# A nanobody on the strands of a Halobacteriales ester cyclase

The starting design was a 122-residue nanobody that laid its CDR2 and CDR3 loops across the strands of an ester cyclase from Halobacteriales. All structures and outcomes here were computed, and none comes from a binding assay.

Target: MKAKEQQFVTEVWNEGNFDRIGDMVSEAYTGHWFGFEDEPVDFDGFKEFIRAVRTGFPDFEMDVEFMFAEEDMIAIGFTAVGTHEGEFMGVPPTGKAGDPVPGIMIHRFENGKVVEGWAVWDALGLMQQLGVIPEKFSLASFLETTLNLTKQDVLKRTGRKA

Starting nanobody: QVQLQESGGGLVQAGGSLRLSCAKSGRTSSVKIMGWFRQAPGKEREFVAAITLRFLLTNYADSVKGRFTILRDKGMNTAYLQMNSLEPEDTAVYYCAATTDVDIGGEDYDFWGQGTQVTVSS

This is the structural model for those sequences.
């Protein structure tokens, strides 16, 4: 389990070898990604998310910080870094790079492949690094955040891209 | 190449406290976990405690749970072992260890200090 997780981080997340995903993740994959999607993420959704991350952050790099396992399950702590050079989740590129963004995931293995996953990552910290959400609450930060969200909505409605 | 330097060992009365320090230096960016092991005379080296440097997950031997606390500094260059309620059975050479492995439950470490003596008198 642990060697496969490290291999998946290296080959898929960090090198973009999407042809290798099916060797490590079951096509029956179900992902419970809290704070990202209320519905479970399937195999195709997982693959498309990795593509989206690498499109937004072409220099994306995930680093494993801890692992521990019990029976058929493994818990993984990771950090991720990258420069925001492409569109990501509706946010136009900001050119910003920041501190490592932490996350935790749990994977269940069946027949040597990941078949179910649970994940949480610091989406708030990422949005703060990108300037979408303020790092400290204040009236000025509140107004700036409101203006940024309104600008993003206007750009989407007019079809304009940065 | 990682170098580990322990300090803080010494003589203490039973029931007392002692704090060990371990500084890492050299090419340390890949170190993920730091820990402490101990070896009493005539015994095998045994695991005491470990900490993941970034996420602060900890692991303790059953014999020290509730009495010992492993910590690290914000710069992730120094690990500490706070030892409270010390017993004569805690007398040992304490070794700092570090690894690039990410498994908090593992006991195979890549780098080792020279050790510091802790003696608990009755």
């Amino acid at each position: 389990m642990k060697a496969k997780e490290q291999q998946f981080v290296t080959e898929v997340w960090n090198e973009g070898n999407f042809d290798r995903i099916g060797d490590m993740v079951s096509e029956a994959y179900t992902g419970h990604w809290f704070g990202f999607e209320d519905e479970p993420v399937d195999f195709d959704g997982f693959k498309e998310f990795i593509r989206a991350v690498r499109t937004g952050f072409p220099d994306f790099e995930m680093d494993v910080e801890f692992m521990f396992a019990e029976e058929d399950m493994i818990a993984i702590g990771f950090t991720a870094v990258g420069t925001h050079e492409g569109e990501f989740m509706g946010v136009p590129p900001t050119g910003k790079a920041g501190d490592p963004v932490p996350g935790i995931m749990i994977h269940r293995f069946e027949n040597g492949k990941v078949v179910e996953g649970w994940a949480v990552w610091d989406a708030l910290g990422l949005m703060q690094q990108l300037g979408v959400i303020p790092e400290k609450f204040s009236l000025a930060s509140f107004l700036e955040t409101t203006l940024n969200l309104t600008k993003q909505d206007v750009l989407k409605r007019t079809g304009r891209k940065a | 190449q990682v170098q580990l330097q322990e300090s803080g060992g010494g003589l203490v009365q039973a029931g007392g406290s002692l704090r060990l320090s371990c500084a890492k230096s050299g090419r340390t960016s890949s170190v993920k976990i730091m820990g402490w092991f101990r070896q009493a005379p005539g015994k095998e080296r045994e695991f005491v405690a470990a900490i993941t440097l970034r996420f602060l997950l900890t692991n303790y031997a059953d014999s020290v749970k509730g009495r010992f606390t492993i910590l690290r500094d914000k710069g992730m260059n120094t690990a500490y072992l706070q030892m409270n309620s010390l017993e004569p059975e805690d007398t040992a050479v304490y070794y700092c260890a570090a690894t690039t492995d990410v498994d908090i439950g593992g006991e195979d470490y890549d780098f080792w200090g020279q050790g510091t003596q802790v003696t608990v008198s009755s």

Numbering is sequential along each chain, without an antibody scheme.

In CDR1, K32 formed salt bridges with target D63 and E65. In CDR2, R54 also paired with E65 and leaned on target T79, while F55 and L57 lay against a largely hydrophobic surface around target F66. In CDR3, V102 ran along target V64 to M67, making a main-chain hydrogen bond with M67, and D103 paired with the target's helical K2.

Each candidate carried one or two nanobody mutations and was compared with the current lead, initially this design.

## R54E and V102I

Together, R54E in CDR2 and V102I in CDR3 were predicted to destabilize the complex. The candidate could not be placed reliably, so its contacts are unknown. A glutamate facing target E65 would replace attraction with repulsion, and isoleucine might crowd the strand beside position 102, but the two effects could not be separated.

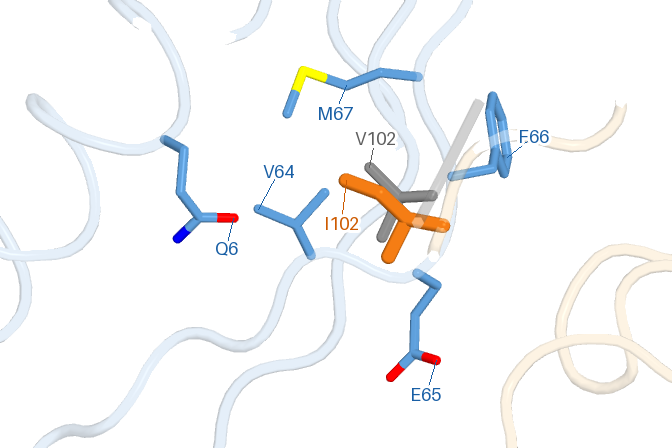
V102I beside target Q6 and V64 to M67, with the old side chain gray, the new one orange and target residues blue. Here and below, any dashes link polar atoms that lie close in one sampled model; some don't hold up in repeat predictions, and the text doesn't count them.

## R54K and L57V

The CDR2 pair R54K and L57V left predicted stability about the same. Lysine kept the salt bridge to target E65 but lost T79, and valine still reached target F66 and F68. Preserving the charge and the hydrophobic contact was apparently enough. The starting design remained the current lead.

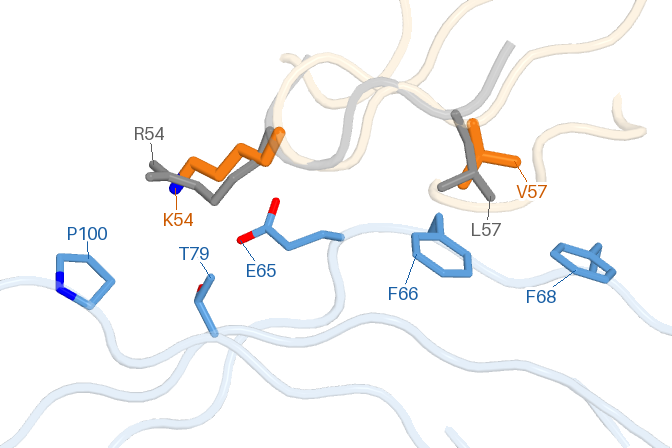
R54K and L57V with target E65, F66, F68, T79 and P100.

## G105E

G105E, in CDR3, made no clear difference to the predicted stability of the complex. The glycine had no persistent partner, whereas the glutamate rested against target F68. That added contact brought no evident benefit, and the mutation was not kept.

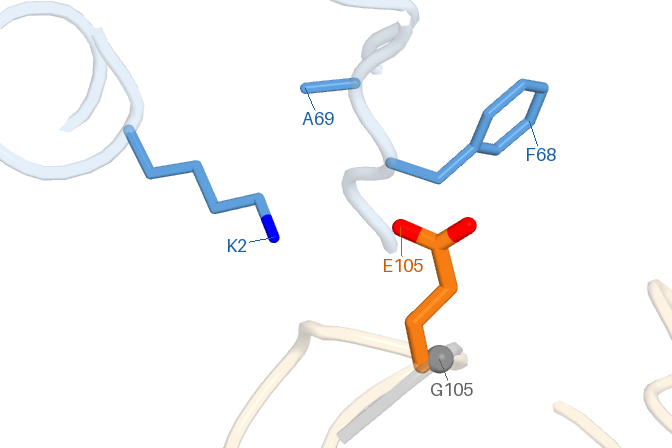
G105E with target K2, F68 and A69.

## L57I and I104V

With L57I in CDR2 and I104V in CDR3, the complex was predicted to be about as stable as before. Position 57 held on to target F66 but let go of F68. The nanobody's I104 had only grazed target M67, while valine hydrogen-bonded to it through the main chain and met both phenylalanines. Gain and loss may have cancelled, and the current lead stood.

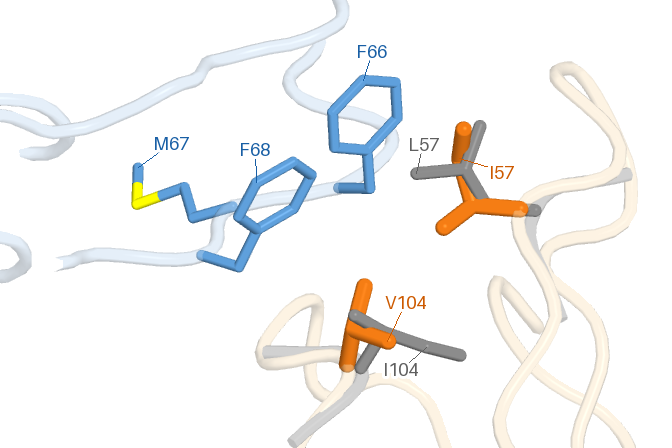
I104V and L57I with target F66, M67 and F68.

## R54G and L57M

Combining R54G with L57M was predicted to destabilize the complex, and no dependable binding mode emerged. Glycine has no side chain to pair with target E65 or rest on T79, while methionine is longer and more flexible than the leucine that lay on target F66 and F68. The lost charge is a plausible cause, though this pair did not isolate it.

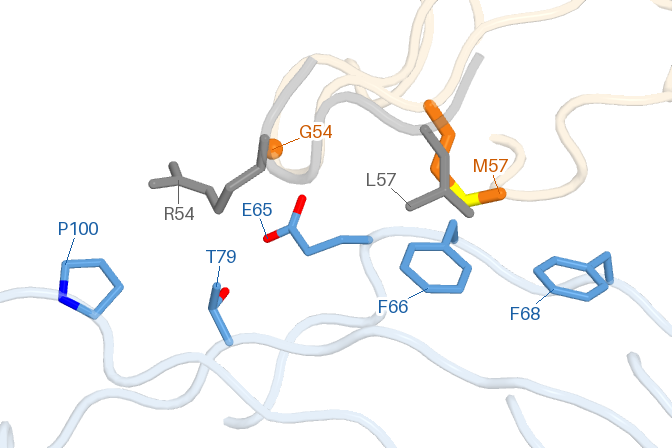
L57M and R54G with target E65, F66, F68, T79 and P100.

## T52M and V102A

T52M in CDR2, together with V102A, was predicted to destabilize the complex severely. Without a trustworthy arrangement, only the old contacts offered clues. T52 had just brushed target F66, and methionine may have been too long there. Alanine would also cover less of target V64 to M67 than valine did. Either could have contributed.

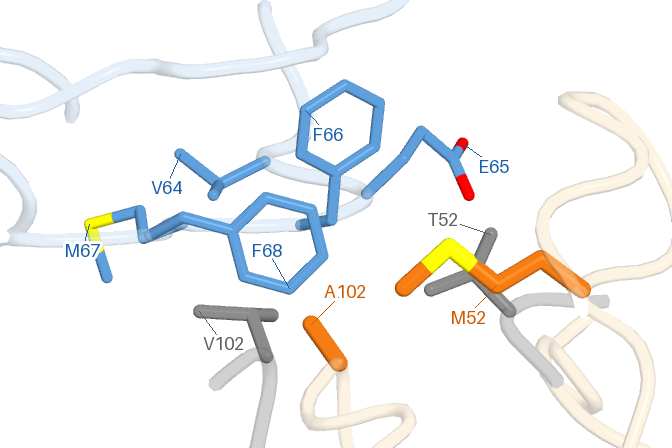
V102A and T52M with target V64 to F68.

## V102P

On its own, V102P was predicted to stabilize the complex. Proline retained the contacts with target V64 to M67 and added the helical Q6. The main-chain hydrogen bond to M67 survived, presumably through the carbonyl, since proline has no amide hydrogen to donate. Its compact ring may both fill the site and hold CDR3 in a suitable shape. This candidate became the current lead.

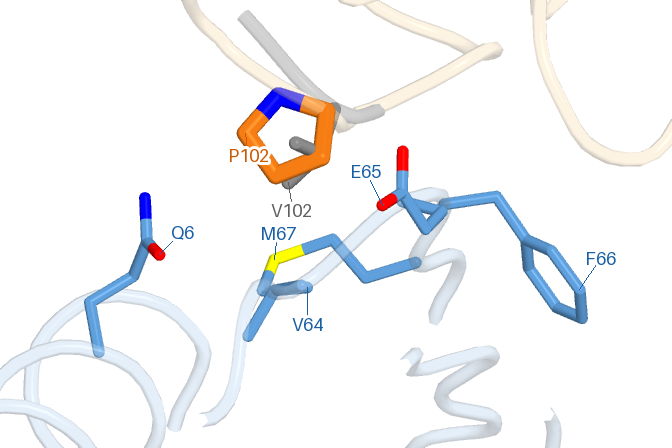
V102P with target Q6 and V64 to M67.

## T52S

Adding T52S had little effect on predicted stability. In the current lead, T52 sat against target F66, whereas serine only skimmed E65 and F66. The threonine methyl therefore seemed to contribute little, and the mutation was not carried forward.

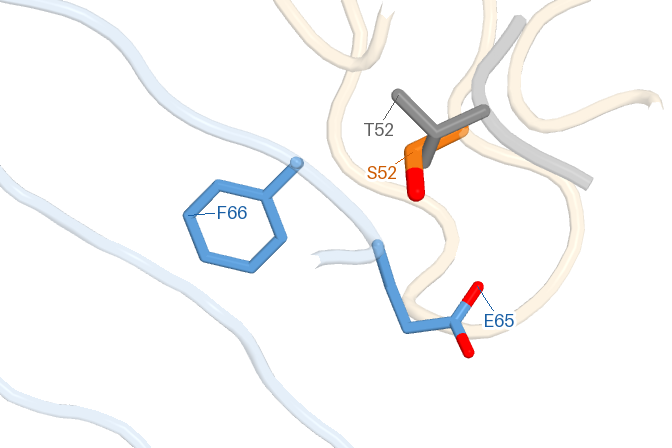
T52S with target E65 and F66.

## P102I and D103Y

A large predicted destabilization followed the neighboring CDR3 mutations P102I and D103Y. The model gave no reliable placement. Isoleucine removed the ring that had fitted between target Q6 and the strand, and tyrosine removed the charge that had paired with target K2. How much each mattered was unresolved.

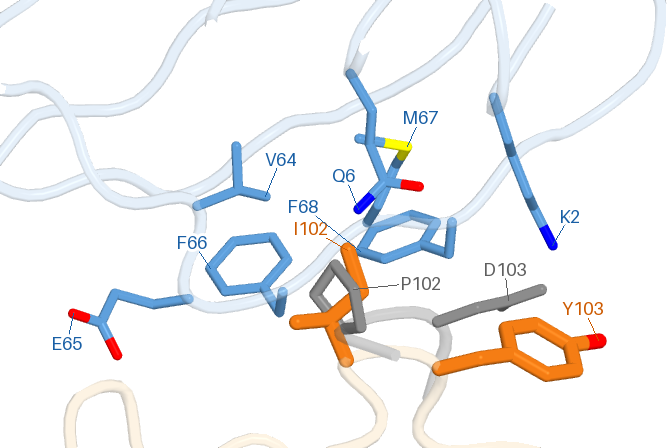
P102I and D103Y with target K2, Q6 and V64 to F68.

## P102H

P102H alone was predicted to destabilize the complex greatly, leaving its geometry uncertain. Histidine is larger and more polar than proline and restrains the backbone less. It probably could not fit the close approach to target V64 to M67 that the main-chain hydrogen bond required.

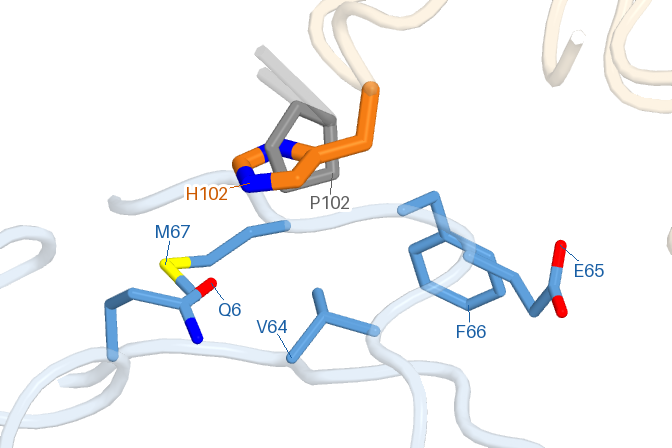
P102H with target Q6 and V64 to M67.

## P102R

For P102R, the prediction was a strongly destabilized complex with no well-defined orientation. Target D63 and E65 might seem inviting to an arginine, but nanobody K32 and R54 already served those acids. As with histidine, the likelier reading is that the site needed something compact and nonpolar.

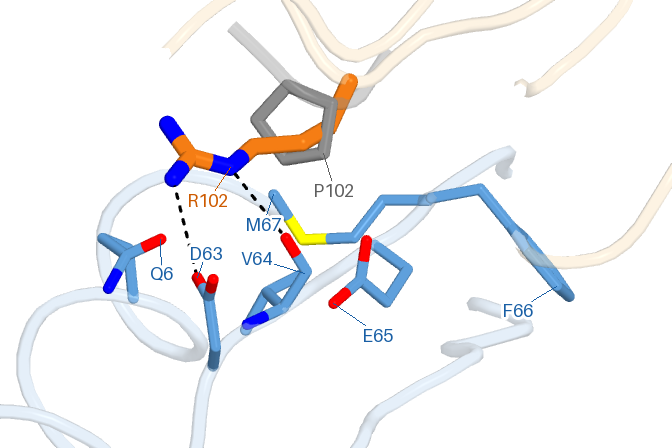
P102R with target Q6 and D63 to M67.

## T52A and G105E

Introduced together, T52A and G105E were predicted to stabilize the complex. Alanine eased away from target F66, touching it and E65 only lightly. Where glycine had made no lasting contact, E105 now formed a salt bridge with target K2, lay against F68 and hydrogen-bonded to the backbone of A69.

Those polar contacts offer an attractive explanation, but G105E alone had been neutral in the starting design, where it met only F68. P102, A52 or both may have helped position the glutamate, so neither new mutation can take sole credit. Both joined V102P in the current lead.

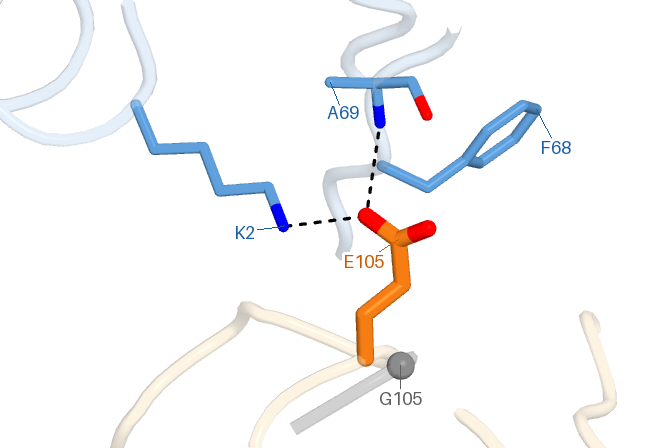
G105E with target K2, F68 and A69.

## R54S

The single mutation R54S was predicted to destabilize the complex sharply, and the nanobody could no longer be positioned with confidence. Serine is short and uncharged, unable to reproduce arginine's salt bridge with target E65 or, probably, its reach to T79. Since the lysine-bearing candidate had held up without T79, the positive charge appeared to be what mattered.

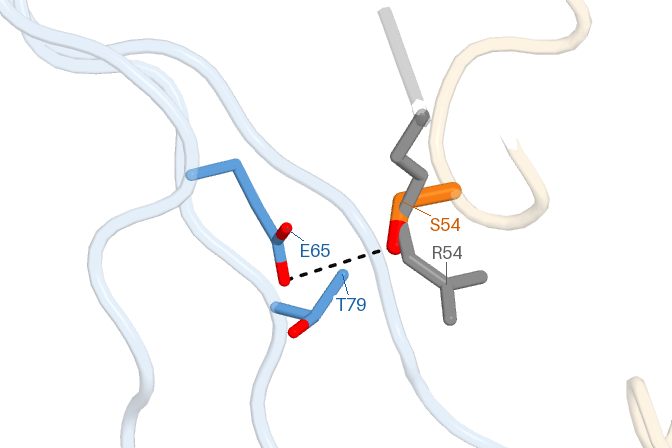
R54S with target E65 and T79.

## P102Y and D103V

Pairing P102Y with D103V led to a major predicted destabilization and no credible bound structure. Tyrosine put a bulky ring where proline had nestled against target Q6 and V64 to M67, and valine could not form aspartate's salt bridge with target K2. Crowding would fit the histidine and arginine results, but the lost charge may also have counted.

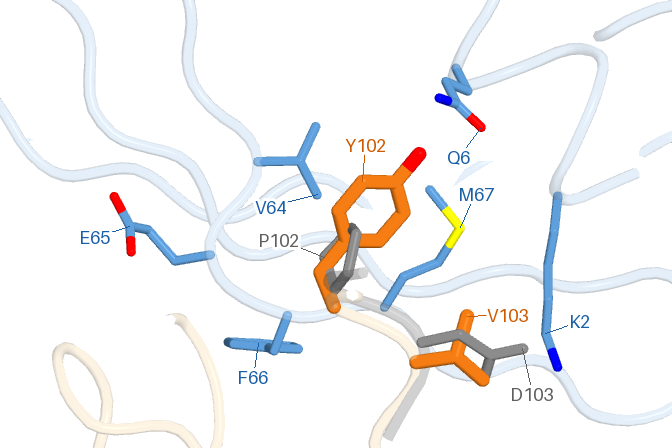
P102Y and D103V with target K2, Q6 and V64 to M67.

## F55Y

F55Y, in CDR2, was predicted to destabilize the complex. The ring still lay on target E65, F66, G77, F78 and I104, and the tyrosine gained hydrogen bonds to the backbone of target F78 and G103. However, it lost phenylalanine's packing against the target's P102 and G103. The new bonds may not have repaid that loss and the cost of stripping water from a hydroxyl. Phenylalanine stayed.

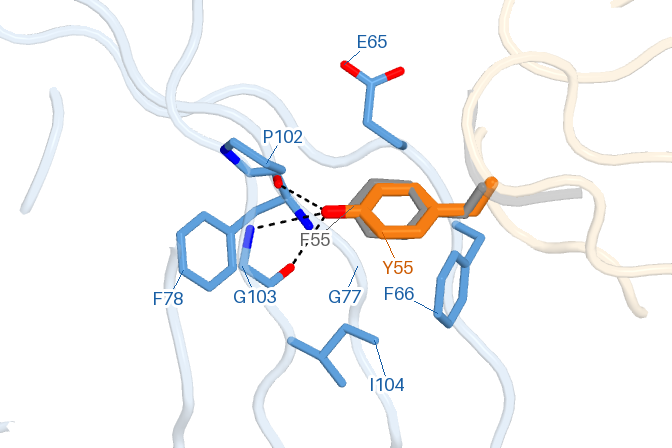
F55Y with target E65, F66, G77, F78, P102, G103 and I104.

## The resulting design

The best design carried T52A, V102P and G105E. It was predicted to form a far more stable complex than the starting nanobody, although confidence in its interface was only moderate.

Final nanobody: QVQLQESGGGLVQAGGSLRLSCAKSGRTSSVKIMGWFRQAPGKEREFVAAIALRFLLTNYADSVKGRFTILRDKGMNTAYLQMNSLEPEDTAVYYCAATTDPDIEGEDYDFWGQGTQVTVSS

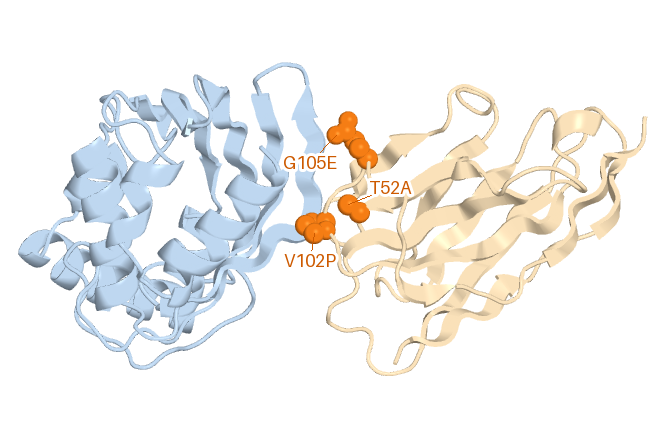
The whole final complex, with the target pale blue, the nanobody pale orange and side chains that differ from the start as orange spheres.

## What this target wants from a binder

The predictions favor a compact, nonpolar center with complementary charges on either side. At the center, binder position 102 did best as proline, lying along target V64 to M67, with the main chains of binder P102 and I104 both hydrogen-bonded to M67. Binder F55 suited the patch spanning target F66, G77, F78 and P102 to I104. Position 57 accepted leucine, valine or isoleucine against target F66, and position 52 accepted small residues.

On one side, target D63 and E65 call for positive partners: arginine or lysine at binder position 54, alongside K32, which was never varied. On the other, target K2 was met by the binder's acidic D103 and E105, though their separate contributions were not established.

The predictions argue against losing the positive charge at binder position 54, putting bulky or polar side chains at 102, or adding a hydroxyl to the ring at 55, even when it finds hydrogen-bond partners.